A lysine on one of the target's strands lay between the binder's helices, its charge paired with one and its side chain packed against the other. The target was an (S)-ureidoglycine aminohydrolase cupin domain-containing protein from Alphaproteobacteria, and the binder was a 65-residue minibinder. All structures and effects on binding were computed, and none was tested experimentally.

Target sequence: MSNLRVIRLSPDGDDVQGLSDWEDIPARRVLAGKEAKVRRHKFFVGDRSGGQVRVGVSEATAYSEKIDSYPKDEFMHVIEGSVTIIHDDGREETFVAGDSFFMPSGFNGVWKQTETIKKYFMVFDESVGG

Starting binder: GKLTEKEEADMRLFEYLLQELRNDLEGSMSPEELEAELAELARNYAAAVEASDKGLMAADADNIH

In silico complex, binder last:
Amino acid sequence: MSNLRVIRLSPDGDDVQGLSDWEDIPARRVLAGKEAKVRRHKFFVGDRSGGQVRVGVSEATAYSEKIDSYPKDEFMHVIEGSVTIIHDDGREETFVAGDSFFMPSGFNGVWKQTETIKKYFMVFDESVGG
Amino acid sequence: GKLTEKEEADMRLFEYLLQELRNDLEGSMSPEELEAELAELARNYAAAVEASDKGLMAADADNIH
């Protein structure tokens, strides 16, 4: 019998454990934001040809980060809060609760959060596996 | 020498971020405190650019986004 099932995603994370404990966002990634922290739950992690797929929910406190050649293809859906993406040419766009967006591998810009965000994510990460 | 497109973009984005932070904090602290915050941003930004130029991008896929 197949052991794969459709996985219900929840903004609360795991049915029993919820989200992980808060972890520090490494200081080397922080442009601005005191005590930047993240917590998450991964509903699915799967190896694929050429990389790894991860699906989860995350919550991160306010901070900003410079992105240079983003290493993942990442779909995101904002559940709570907001983030502003600033492009190399100065164009910016703010995504709020209910919005979805996709950050393609190779993206350059700034991730600017002035408030806590909670979001679903799906990533394909070529840096894992082969 | 001539700046690359990336170097020009990094400089423009830096100026934008500095102005944004100044706008956010001006009036909420002393001029000395504000300049310290701007200097911190400048240091963090320079470090991020240096890391990128050396190919030392953050490899921790679980920490963001």

That lysine, target K66, formed a salt bridge with D10 on the binder's first helix and touched Y45, A48 and V49 on its second. The binder's C-terminal loop reached target R40, K42 and W111. Each mutant was built on and compared with the baseline, meaning the best design up to that point.

## Mutant 1: D62G

D62G was predicted to leave binding about the same and was not kept. The loop aspartate had formed a salt bridge with target K42 and a backbone hydrogen bond to target R40. Glycine bonded through its backbone to target K72 instead, and its neighbors found new contacts that perhaps compensated.

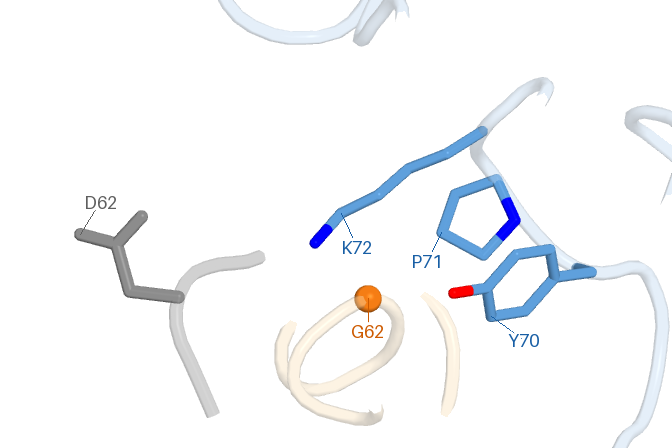
D62G near target Y70, P71 and K72, with the old binder laid onto the new pose, the old side chain gray, the new residue orange and target residues blue. Each close-up shows one of several predicted models, with close polar atoms joined by dashes; the description keeps to bonds found in a majority of the models.

## Mutant 2: Y45E

Y45E was expected to reduce affinity sharply. The tyrosine had rested against target L31 and K66, whereas the mutant could not be placed reliably. Glutamate can pair with lysine, but it probably could not replace the ring's broad packing surface.

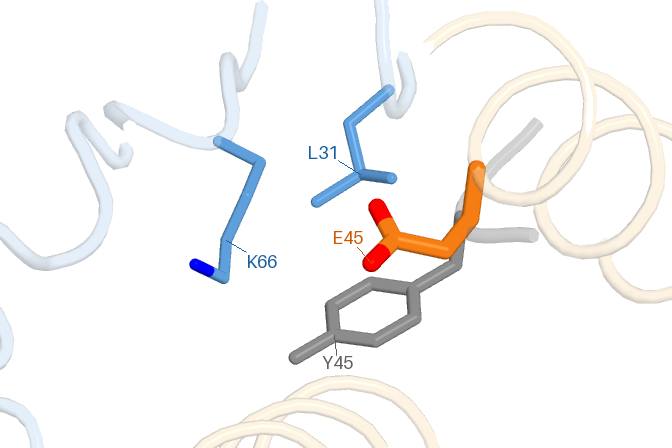
Y45E beside target L31 and K66.

## Mutant 3: L17E

L17E, in the first helix, was predicted to weaken binding. Leucine had touched target V110, and the mutant had no trustworthy pose. A charge beside that nonpolar residue may have been costly to strip of water.

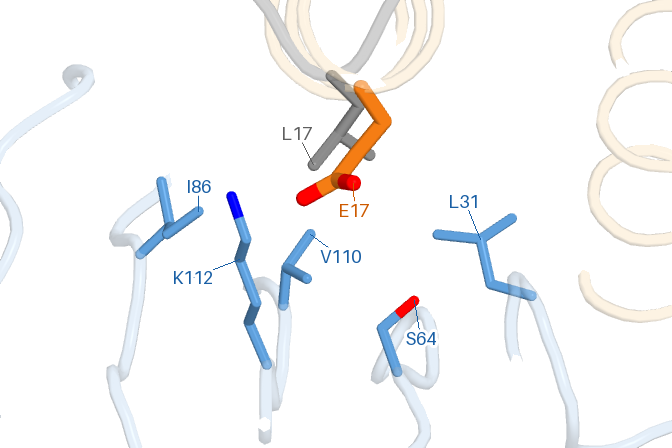
L17E with target I86, V110 and K112.

## Mutant 4: N44M/H65Q

N44M/H65Q was predicted to bind far worse. N44, in the binder's second helix, had hydrogen-bonded to the backbone of target V30 and L31, while the terminal H65 had nestled against target I67, Y70 and W111. No dependable pose emerged, and losing either the amide at 44 or the ring at 65 could have been responsible.

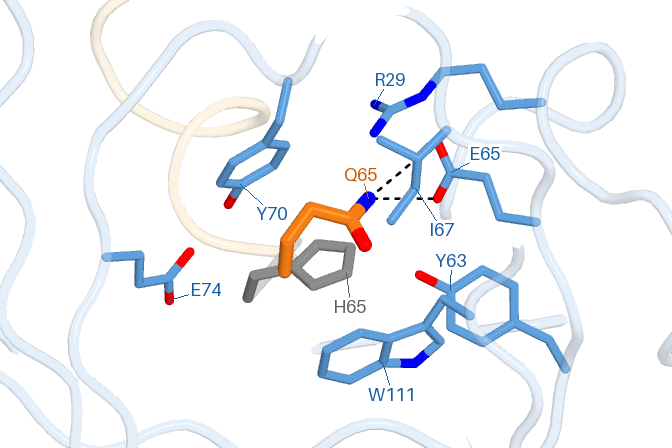
H65Q among target I67, Y70 and W111.

## Mutant 5: A9R

A9R was predicted to strengthen binding and became the baseline. In the first helix, alanine had merely touched target D88. Arginine kept that contact and added a salt bridge, a plausible source of the gain, although binder H65 also shifted toward target E74 and F121.

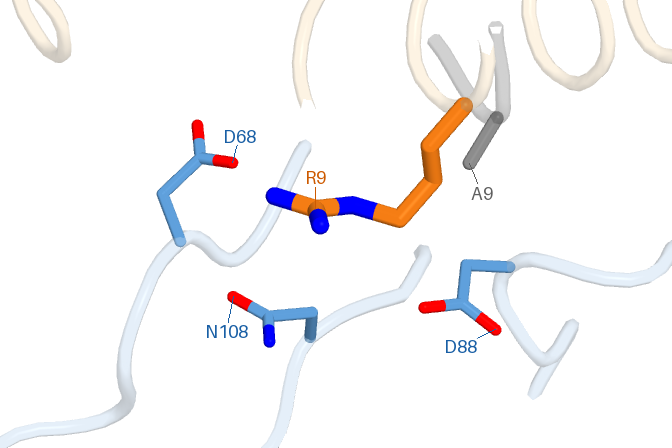
A9R near target D68, D88 and N108.

## Mutant 6: R12F/Y16L

The first-helix pair R12F/Y16L was predicted to be harmless, but offered no gain and was dropped. Leucine lost the tyrosine's hydrogen bond to target E92 and most of its packing. Phenylalanine met target D89 and G90, where arginine had lacked a steady partner, so the changes may have offset each other.

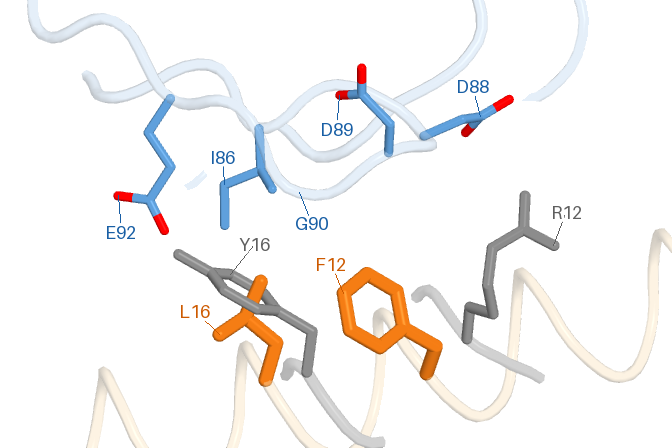
R12F/Y16L with target I86, D89, G90 and E92.

## Mutant 7: R9N/L17I

Predicted affinity hardly moved with R9N/L17I, and the baseline stood. Asparagine still touched target D88 without the salt bridge, and isoleucine only grazed target V110, where leucine had packed. A new salt bridge between binder E37 and target K34 may have made up the difference.

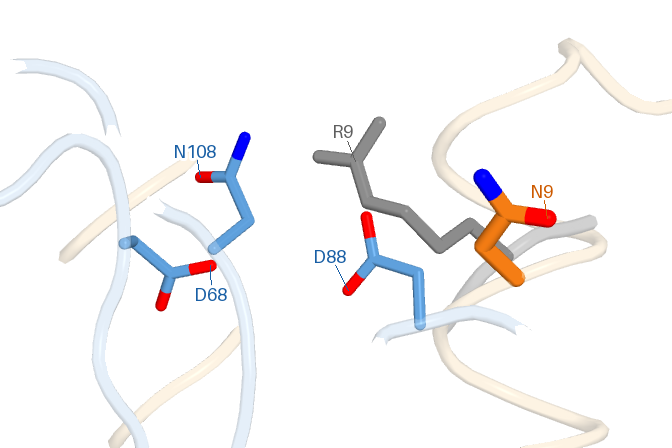
R9N near target D68, D88 and N108.

## Mutant 8: Q19N

Q19N was expected to make little difference to affinity and was set aside. Neither amide made lasting contact with the target from this first-helix position. Binder H65 changed partners again, suggesting a mobile tail.

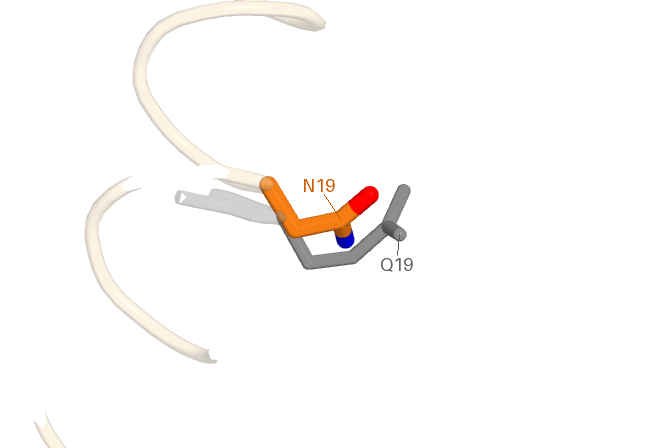
Q19N, with no target residue close enough to draw.

## Mutant 9: E20R/L41Y

E20R/L41Y was expected to enhance affinity, and both mutations were carried forward. Glutamate had paired with target K112 while sitting near the like charge of target E92; arginine reversed this, pairing with E92 and lying near K112. In the second helix, tyrosine extended leucine's packing from target L31 to A32 as well. Neither mutation was tried alone, so the credit could not be assigned.

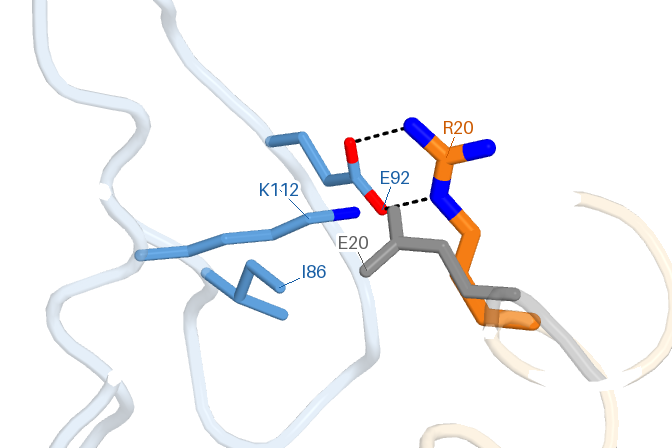
E20R with target I86, E92 and K112.

## Mutant 10: L13Q/Y45L

L13Q/Y45L was predicted to be very harmful. Glutamine gained a hydrogen bond to target D88, which L13 had only brushed, but binder R9 lost contacts with target D68 and D88. Leucine at 45 still reached target L31 but no longer K66. Either disturbance could have mattered.

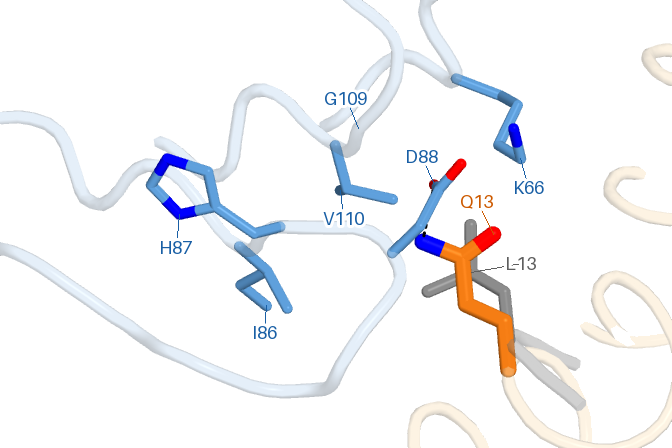
L13Q near target K66, H87, D88 and V110.

## Mutant 11: L17S

L17S was predicted to bind better and became the baseline. Serine kept leucine's contact with target V110 but gave up target I86, which binder L13 now touched. Binder R12 also took over from R9 in the salt bridge to target D88. A small, uncharged side chain may have let the helix settle differently without the cost suspected for glutamate.

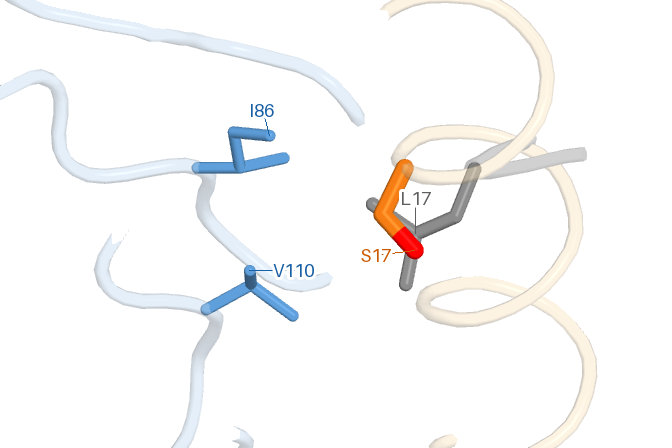
L17S beside target I86 and V110.

## Mutant 12: D10V/Y45M

D10V/Y45M was predicted to weaken binding greatly. Valine removed the aspartate's salt bridge to target K66, while methionine retained tyrosine's contacts with target L31 and K66. The lost charge pair was a natural suspect, but the missing ring could not be ruled out.

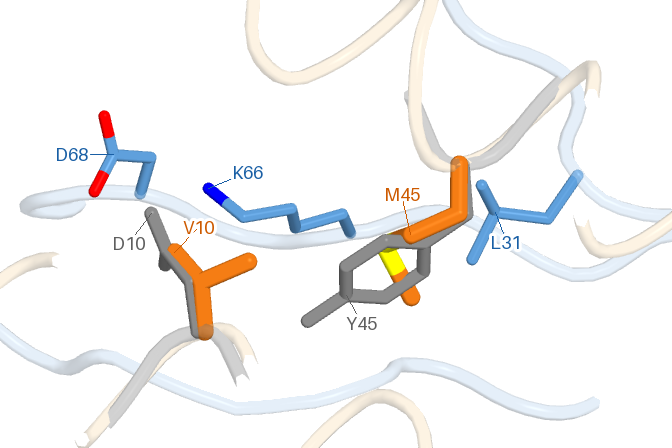
D10V/Y45M with target L31, K66 and D68.

## Mutant 13: R20S/M57L

R20S/M57L was predicted to be helpful, and both mutations joined the baseline. Serine traded arginine's salt bridge with target E92 for hydrogen bonds to both E92 and K112, as a hydroxyl can donate and accept. In the loop, leucine preserved methionine's packing against target R28 and R29 and added a backbone hydrogen bond to R29. Either change might have supplied the gain.

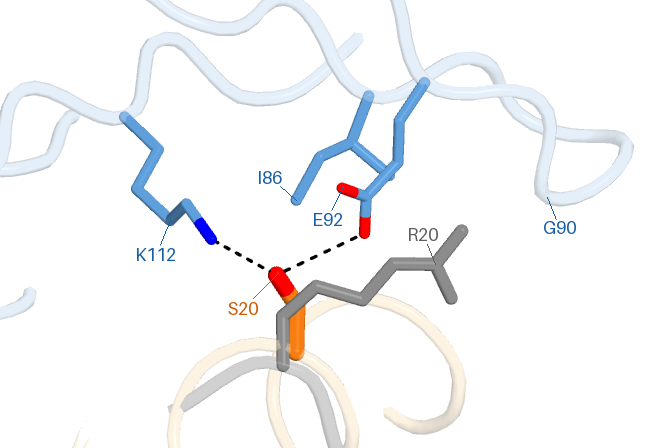
R20S near target I86, G90, E92 and K112.

## Mutant 14: S17R/H65L

A large drop in affinity was expected for S17R/H65L. Serine had touched target V110, and histidine had hydrogen-bonded to target E65 while lying against target Y70 and W111. The mutant's placement was too uncertain to interpret, though both a charge at 17 and a replacement of H65 had featured in earlier setbacks.

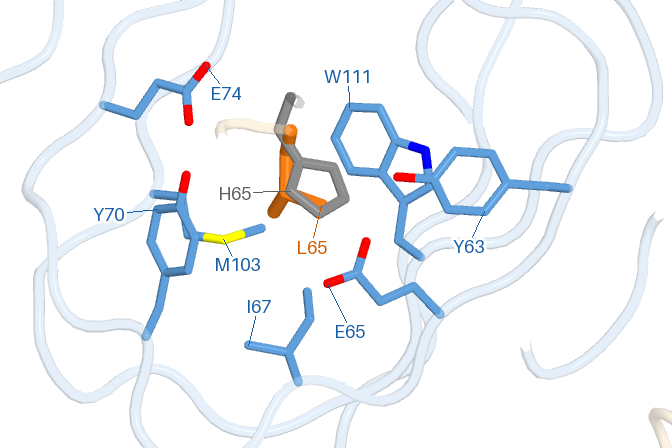
H65L among target E65, Y70 and W111.

## Mutant 15: D62E

D62E was predicted to be neutral and was not adopted. Aspartate had formed salt bridges with target R40 and K42, and the longer glutamate kept only the one to K42. As with D62G, these pairings seemed to count for little.

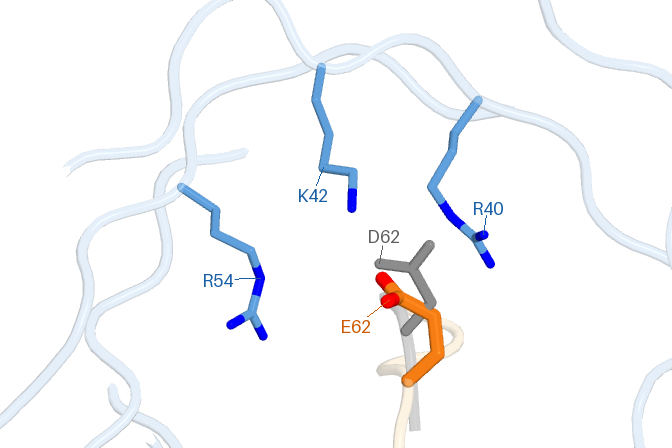
D62E with target R40, K42 and R54.

## Mutant 16: N63Y

N63Y was predicted to bind about as well as the baseline, which stayed in place. The loop asparagine had contacted target R40, R54 and F121. Tyrosine instead leaned on target R29 and hydrogen-bonded to target E65, apparently an even exchange.

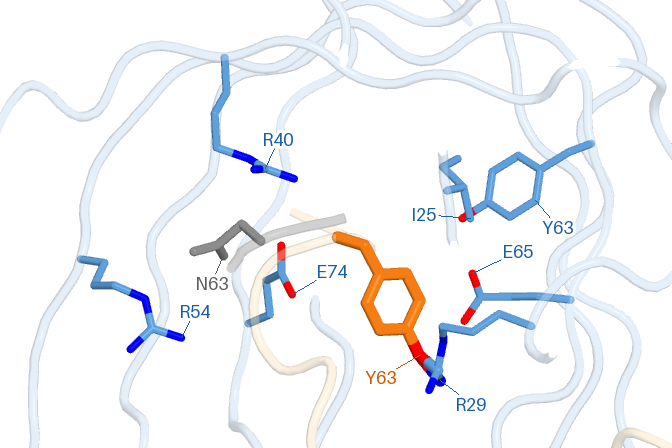
N63Y near target R29, R40, R54 and E65.

## Mutant 17: D60S

No appreciable change in binding was predicted for D60S, and it was not kept. The loop aspartate had no consistent partner and serine only skimmed target D125, so little seemed to be at stake.

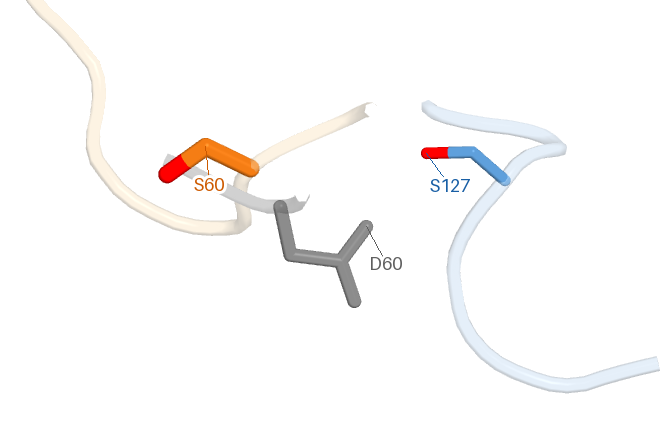
D60S near target S127.

## The resulting design

Mutant 13 was the best overall. It differed from the start by A9R/L17S/E20S/L41Y/M57L and was predicted to bind far better, with a confidently modeled interface.

Final binder: GKLTEKEERDMRLFEYSLQSLRNDLEGSMSPEELEAELAEYARNYAAAVEASDKGLLAADADNIH

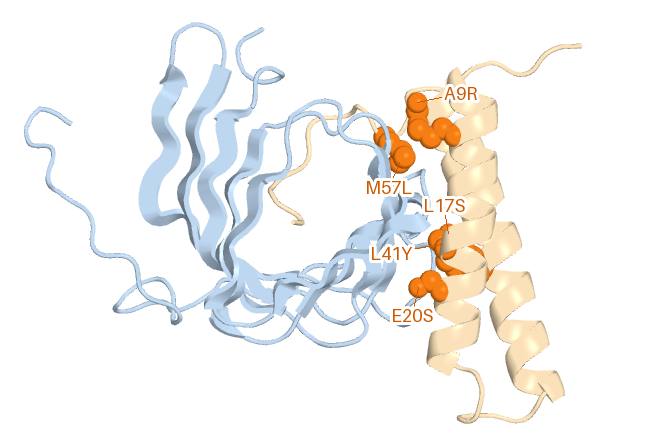
The whole final complex, with the target pale blue, the binder pale orange and side chains that differ from the start as orange spheres.

## What the predictions favored

Around target K66 and L31, the predictions favored aspartate at binder position 10 and tyrosine at 45, supported by asparagine at 44 and tyrosine at 41. Every mutant lacking Y45 fared far worse, although only Y45E isolated that position.

Along the first helix, they favored arginine at 9, near the acidic target D88, and a small, uncharged residue at 17, facing target V110. Serine at 20 appeared to suit the opposite charges of target E92 and K112, though it arrived together with leucine at 57. In the loop, they favored keeping histidine at 65 against target Y70 and W111, on evidence from double mutants only.

Binder positions 19, 60, 62 and 63 tolerated the substitutions tried. The changes to avoid were replacing Y45, putting a charge at 17 and, less certainly, giving up binder D10, L13, N44 or H65.